Mutating a minibinder against a translation elongation factor EFTu-like domain-containing protein

Target sequence: MEEKIGEVTHYFGHIPAGIFKLAGTLKRGDKVHVKGATTDFTQEITSMQVDHKNVEEGKKGDEVGVEIDQKVRDGDEVFLVTQ

Starting binder, the first template: MLEERAREAAREVERLIERGSEEAIERARRKFYRYLREYGEAFREEIVRRARREDPDEGLEAQLAFGFAAAVERNQDAAFAIFVDAVRKRLARR

The two are predicted to dock like this:
């Protein structure tokens, strides 16, 4: 079961990390499926930052910084995986 | 003052990175980790400020790296690599 909850707006290669602009709720521990022209993977979200602070939850409208397992590109879609 | 010590510590690490030899970089890495422990937030802020000056994206990434709680050792390595890249960008502009 997958619901779109956001899109990638930036990628940082050293951590590595991405920024997701959220259209839904994302909680620490959730699984996401990131999809785009060159992107297709699933991962658990283990830490999130909003406004330079660690948070347990990101909400619609937030830009969240997350550690990511693979390279992502601006515009890639982020889906919440339930189950 | 702690802020002055952190600035001098960051400059010392920069000078080692500027020398560029493998030995200097390894010494810079060890001092970077030590100064993170010894000077804490003051050193982290100094590193972010110096990285941002060279490339705003590197400053943002360093700030994220220092903020993620779950992988402190890996994030220290990332922060050092970011700082090395920032110093090298400054040298390339000379």
């Amino acid at each position: 079961m997958e619901e779109k909850i956001g899109e990638v707006t930036h990628y940082f290669g050293h951590i590595p990390a991405g920024i997701f602009k959220l259209a839904g709720t994302l909680k620490r521990g959730d699984k996401v499926h990131v999809k785009g022209a060159t992107t297709d993977f699933t991962q658990e979200i283990t830490s999130m930052q909003v406004d330079h602070k660690n948070v347990e939850e990101g909400k619609k409208g937030d830009e969240v910084g997350v550690e990511i397992d693979q390279k992502v590109r601006d515009g890639d879609e982020v889906f919440l995986v339930t189950q | 003052m702690l802020e002055e010590r952190a600035r001098e510590a960051a400059r010392e690490v920069e000078r080692l990175i500027e020398r560029g030899s493998e030995e200097a970089i390894e010494r810079a890495r060890r001092k970077f980790y030590r100064y993170l422990r010894e000077y804490g937030e003051a050193f982290r802020e100094e590193i972010v400020r110096r990285a941002r000056r060279e490339d705003p994206d590197e400053g943002l990434e360093a700030q994220l790296a220092f903020g993620f709680a779950a992988a402190v050792e890996r994030n220290q390595d990332a922060a050092f690599a970011i700082f090395v890249d920032a110093v090298r960008k400054r040298l390339a502009r000379r």

All structures and effects described here are computed predictions, and none has been confirmed by experiment.

1. The first change is F68N+A69T, and the predicted hold on the target is much looser. In the template, F68 on helix 4 lies against target I15, S47, Q49, G65, V66 and E67, while the loop residue A69 just grazes target N54. The variant cannot be placed reliably on the target. Trading a broad ring for a small polar amide is a plausible cause, but the mutations are not separated.

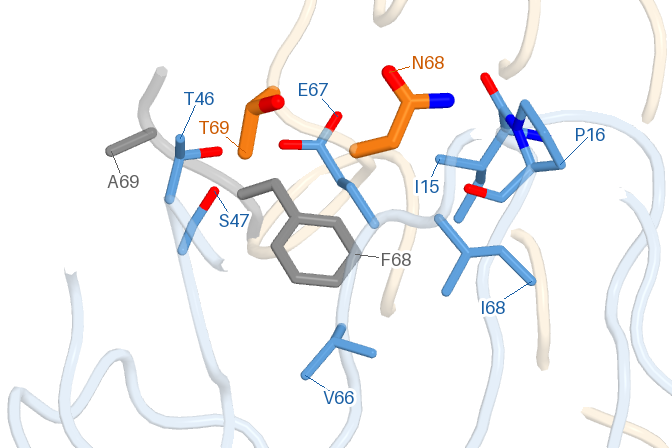
F68N+A69T overlaid on the template's pose near target I15, S47, V66 and E67, with old side chains gray, new ones orange and target residues blue. Dashes in these pictures mark polar contacts in a single prediction; the text counts only contacts that most of the models share.

2. Q63H appears to compromise predicted binding severely. Binder Q63, on helix 4, rests against target H52, and with histidine there the model finds no dependable binding arrangement. A stiff ring may fit less easily than a flexible glutamine.

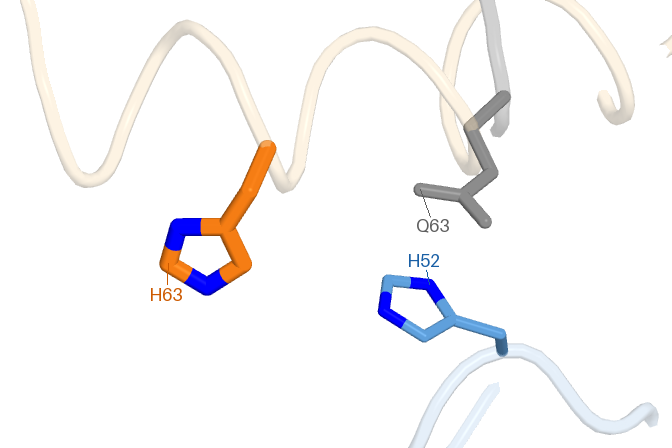
Q63H overlaid on the template's pose beside target H52.

3. The predicted affinity of Q63F+N75I trails the template's by a wide margin. Before mutation, Q63 meets target H52, and N75 on helix 5 brushes target I15 and E67. Afterwards the placement is uncertain. This is consistent with rings suiting position 63 poorly, although N75I may contribute.

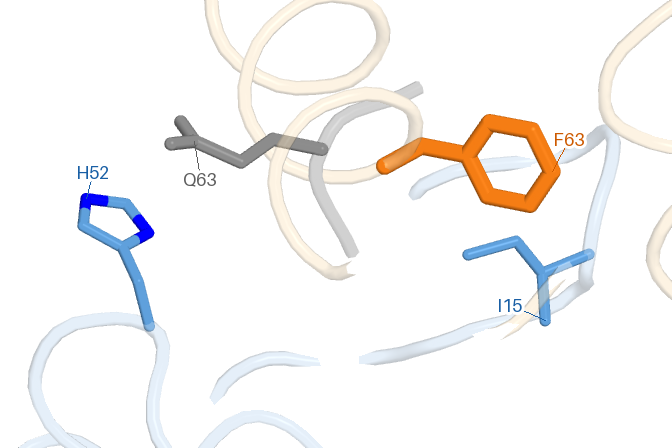
Q63F overlaid on the template's pose, with target I15 and H52.

4. L64S+I82V is classed by prediction as strongly affinity-reducing. L64 on helix 4 lies against target F12 and Q49, and its backbone hydrogen-bonds to Q49. I82 on helix 5 leans on target H14. Both replacements remove nonpolar bulk, which may be why no credible complex emerges, but their shares are unknown.

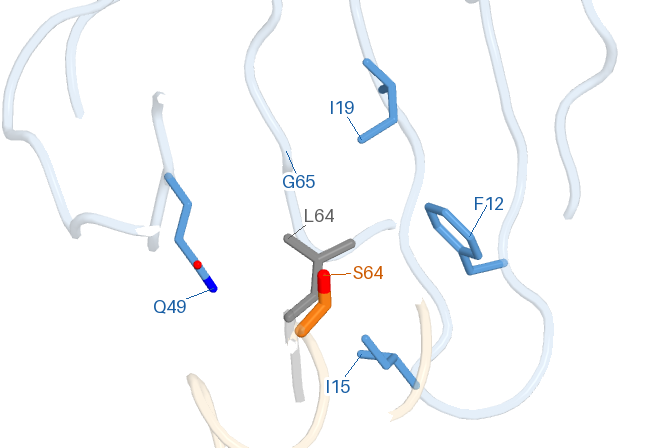
L64S overlaid on the template's pose near target F12, I15 and Q49.

5. For E58L+A92R, the predicted verdict is a greatly improved binder. On helix 4, E58 has no lasting target contact and L58 only skims target H14. Position 92 on helix 5 makes no consistent contact with either side chain. Binder D57 also comes to rest against target H10. These modest changes hardly explain so large a gain, and neither mutation can be credited alone. Both enter the template.

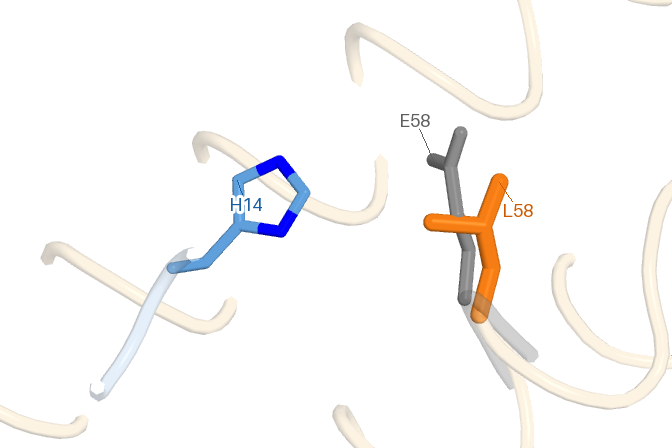
E58L beside target H14.

6. A69G is predicted to enhance binding. Removing the methyl group from this loop position ends a glancing contact with target N54, and binder D57 stops packing against target H10. The contacts therefore offer no explanation. Glycine allows backbone angles that alanine disfavors, so it may ease the turn after helix 4. A69G is carried forward.

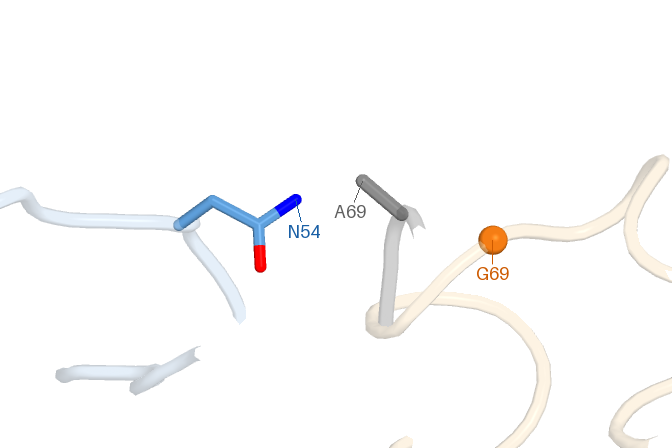
A69G near target N54.

7. With E61G, the modelled grip becomes far looser. E61 on helix 4 nestles against target F12, H14 and I15, hydrogen-bonding to the backbone of G13, H14 and I15 and also to the H14 side chain. Glycine keeps only faint contact with F12 and I15. Small shifts elsewhere, including binder A81 meeting target H14, do not compensate. The glutamate probably anchors this target loop, since a carboxylate is well suited to accepting bonds from backbone NH groups.

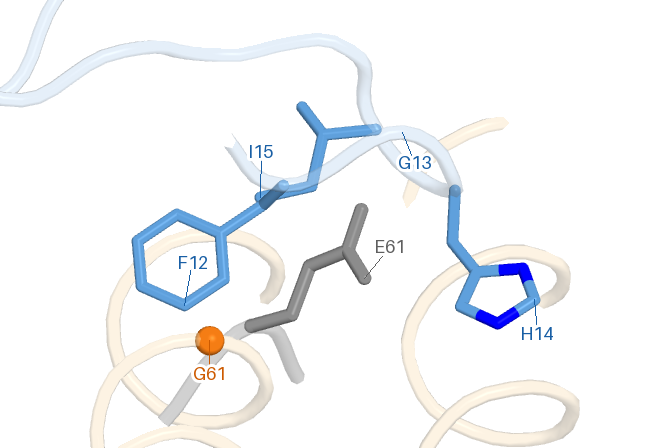
E61G with target F12, G13, H14 and I15.

8. L64Q+A81M appears, in the model, to weaken binding sharply. Q64 stays against target F12, keeps the backbone bond to target Q49, and swaps its packing against Q49 for another hydrogen bond. Position 81 on helix 5 only grazes target H14, before and after. Binder D57 and G67 lose their hydrogen bonds to target H10 and N54, respectively. A polar group may suit position 64 poorly, but A81M could share the blame.

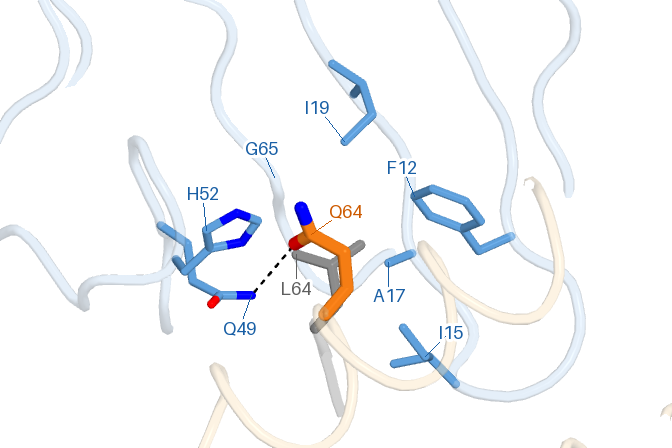
L64Q among target F12, I15, Q49 and H52.

9. The computed affinity of L58N+G67L falls far below the template's. L58 lightly contacts target H14, and G67 on helix 4 hydrogen-bonds to target N54 through its backbone. The variant has no trustworthy placement. Leucine may crowd a spot where the backbone approaches the target closely, though the change at 58 could also be responsible.

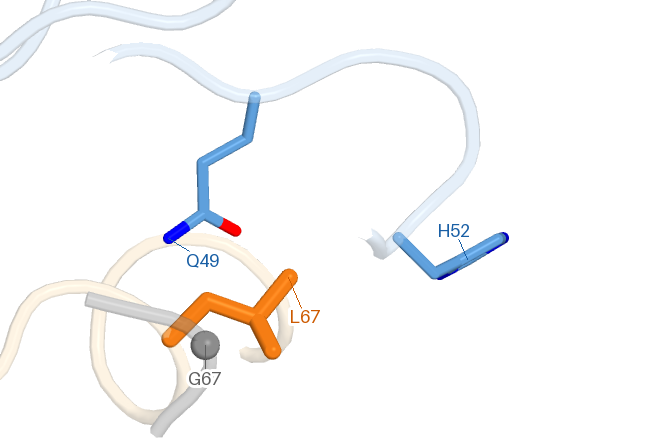
G67L near target Q49 and H52.

10. F68L ranks as strongly affinity-reducing in the prediction. Leucine keeps target Q49, G65, V66 and E67 and adds M48, but loses I15 and S47. The backbone bond to target Q49 passes from binder L64 to G67, and binder N75 gains a hydrogen bond to target E67. Being hydrophobic seems insufficient here: a branched side chain may not cover the surface as a flat ring does.

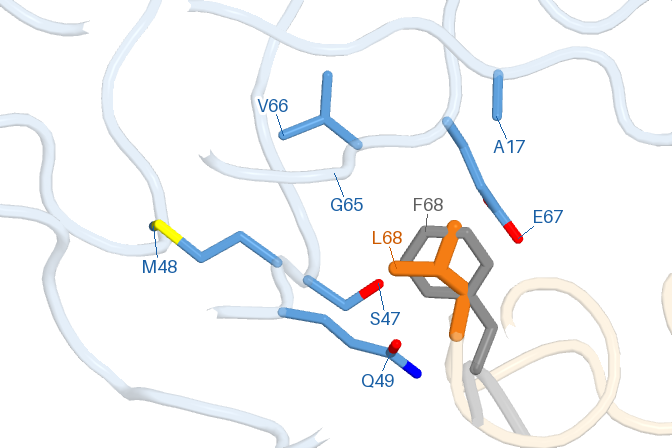
F68L with target S47, M48, Q49, G65, V66 and E67.

11. F68M yields a heavily impaired binder, by prediction. Methionine reaches target I15, V66 and E67 but gives up S47, Q49 and G65. It covers a different part of the patch from leucine, which suggests that neither has the breadth to replace phenylalanine.

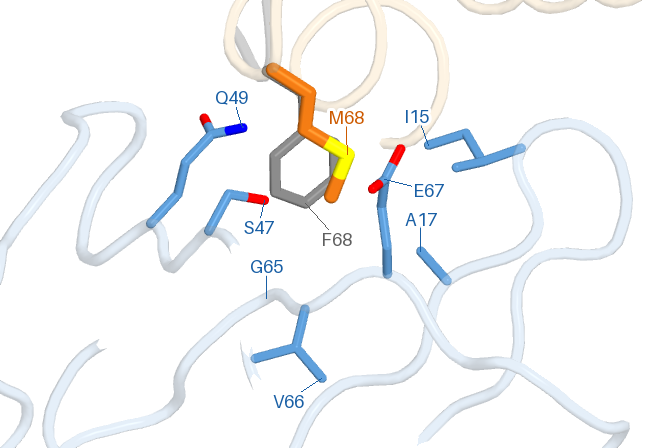
F68M with target I15, S47, Q49, G65, V66 and E67.

12. G67D is expected to reduce binding greatly. The glycine's backbone bond to target N54 disappears. Aspartate instead lies against target Q49 and bonds to it through the backbone, while binder L64 loses its own bond to Q49. Together with G67L, this suggests that a side chain here disturbs the seating of helix 4.

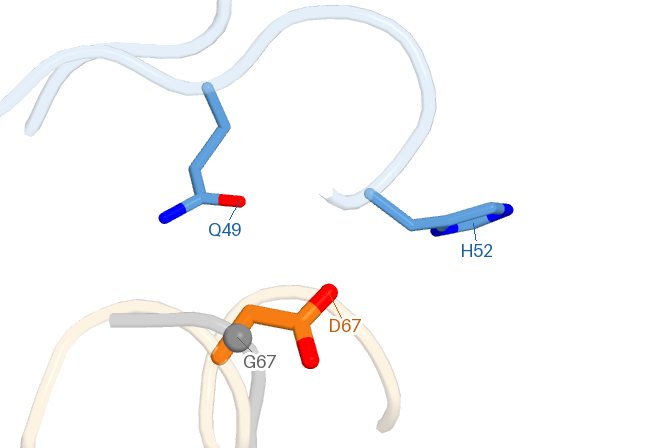
G67D near target Q49 and H52.

13. After L58Q, the predicted hold is much looser. Leucine's light touch on target H14 goes, and glutamine makes no lasting contact, too small a change to explain the loss. This single mutation does show that the model is sensitive to position 58, and it suggests that leucine contributed to the gain in variant 5. It may help organize the binder itself.

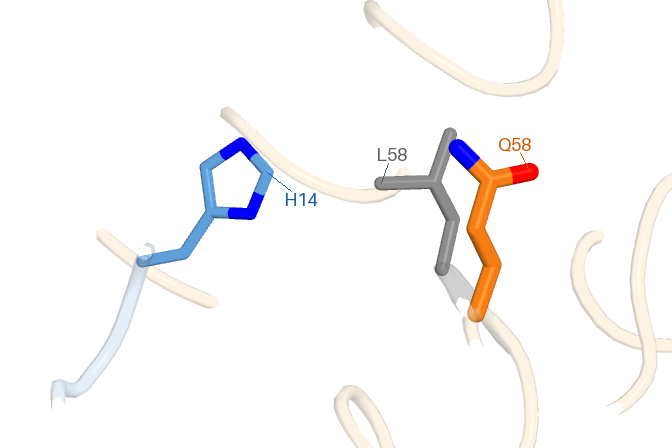
L58Q beside target H14.

14. L58Q+L64F appears to cut predicted binding substantially. Q58 again loses touch with target H14. F64 retains target F12 and Q49, including the backbone bond, and extends to I19, H52 and G65. Because L58Q alone already causes a large loss, phenylalanine cannot be judged separately, beyond saying that its wider reach does not rescue the variant.

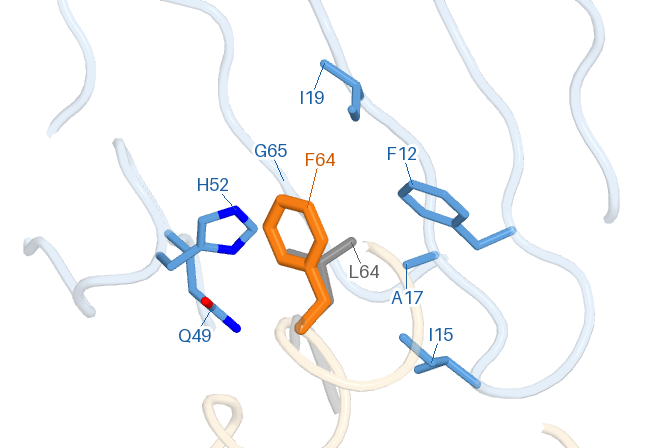
L64F among target F12, I19, Q49, H52 and G65.

15. The predicted affinity of L60E exceeds the template's. L60 on helix 4 rests against target F12. Glutamate preserves that contact and adds a hydrogen bond to target H52. The likely advantage is that its carbon stem can lie against the aromatic ring while its carboxylate reaches a polar partner. L60E joins the template.

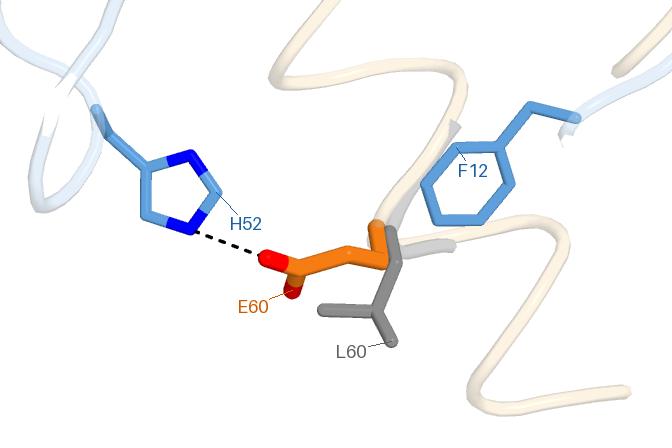
L60E with target F12 and H52.

16. R74H is classed as roughly affinity-neutral by the model. R74 on helix 5 forms a salt bridge with target E67. Histidine replaces this with a hydrogen bond, and binder N75 adds another to the same glutamate. These bonds may make up for the lost charge pair. The template keeps R74.

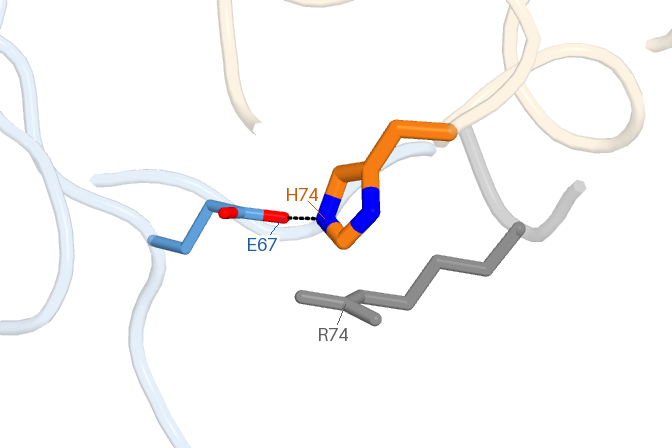
R74H near target E67, with the template overlaid on the variant's pose.

17. The computed verdict on F68R is a much poorer binder. Arginine keeps contact with target I15 and forms a salt bridge with target E67, but no longer lies against S47, Q49, G65 or V66. Binder A78 also parts from target I15. The charge pair seems a poor exchange for the ring's coverage.

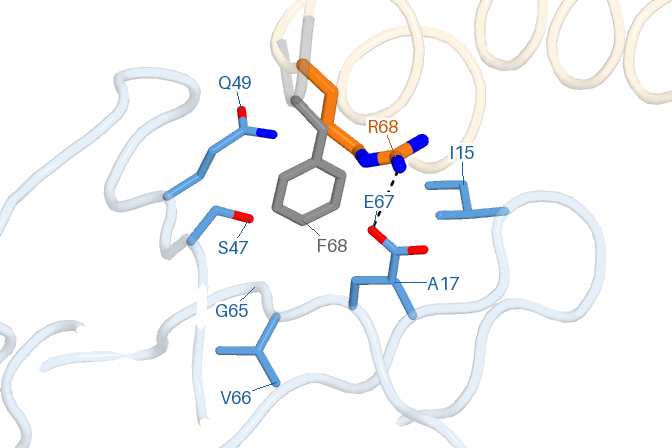
F68R with target I15, S47, Q49, G65, V66 and E67.

18. E61S is predicted to reduce binding steeply. Like glycine, serine only brushes target F12 and I15 and makes none of glutamate's hydrogen bonds to the loop. Binder D57 and F68 pick up target F12 and A17, respectively, while binder A78 loses target I15. A short hydroxyl side chain apparently lacks the reach, and perhaps the charge, that this site favors.

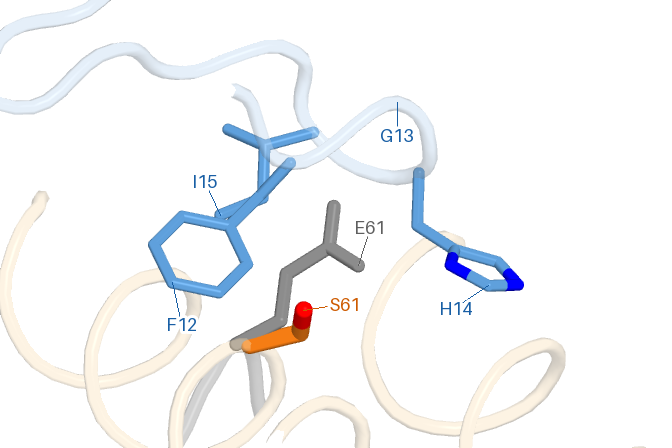
E61S with target F12, G13, H14 and I15.

19. With F68Y, the modelled hold is far looser. Tyrosine stays against target I15, Q49, V66 and E67 and hydrogen-bonds to the backbone of G65 and V66. However, it loses the packing against S47 and G65, and binder A78 loses target I15. The hydroxyl may displace the ring or be costly to bury, so even new hydrogen bonds bring no net benefit.

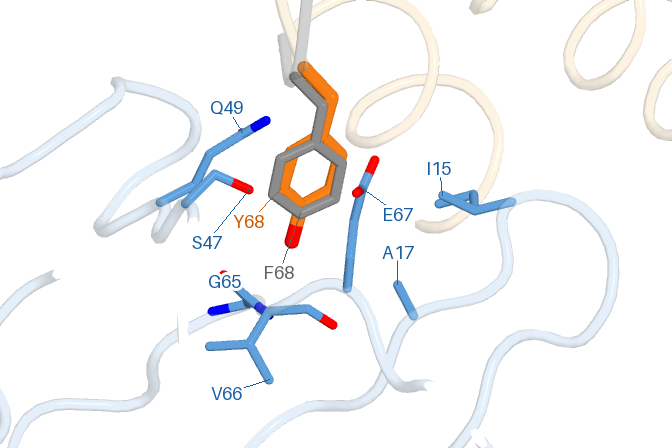
F68Y with target I15, S47, Q49, G65, V66 and E67.

The best design is variant 15, which carries E58L+L60E+A69G+A92R. It has a confidently modelled interface and is predicted to bind far better than the starting binder.

Final sequence: MLEERAREAAREVERLIERGSEEAIERARRKFYRYLREYGEAFREEIVRRARREDPDLGEEAQLAFGFGAAVERNQDAAFAIFVDAVRKRLRRR

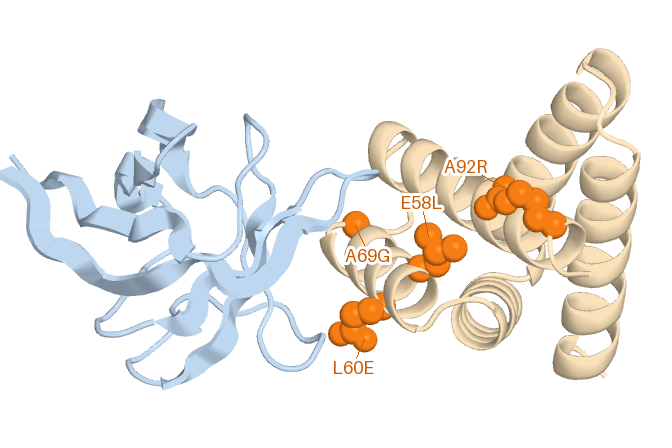
The final complex, with the target pale blue, the binder pale orange and side chains that differ from the start as orange spheres.

For this target, the predictions favor an interface carried mainly by binder helix 4. Position 61 calls for glutamate, whose long acidic side chain engages the target's G13 to I15 loop. Position 68 calls for phenylalanine, spread between target I15 and the surface around S47, Q49 and G65 to E67. Glutamate at 60 links target F12 and H52. Glutamine at 63 and glycine at 67 are worth keeping, as is leucine at 64, although that position is only tested alongside other mutations.

At the margins, the predictions favor leucine at 58 and glycine at 69, for reasons the contacts leave unclear. R92 arrives with L58 and has no demonstrated role of its own. Binder D57 hydrogen-bonds to target H10, and on helix 5, A78, I82 and D85 meet target H14. Position 74 accepts either arginine or histidine as a partner for target E67.

The changes to avoid, as modelled, are shortening 61, putting a ring at 63, adding a side chain at 67, placing glutamine at 58, and replacing F68, even with tyrosine or another hydrophobic residue. A new polar bond is favored at position 60, where the existing packing survives, but not at 68, where packing is given up to make it.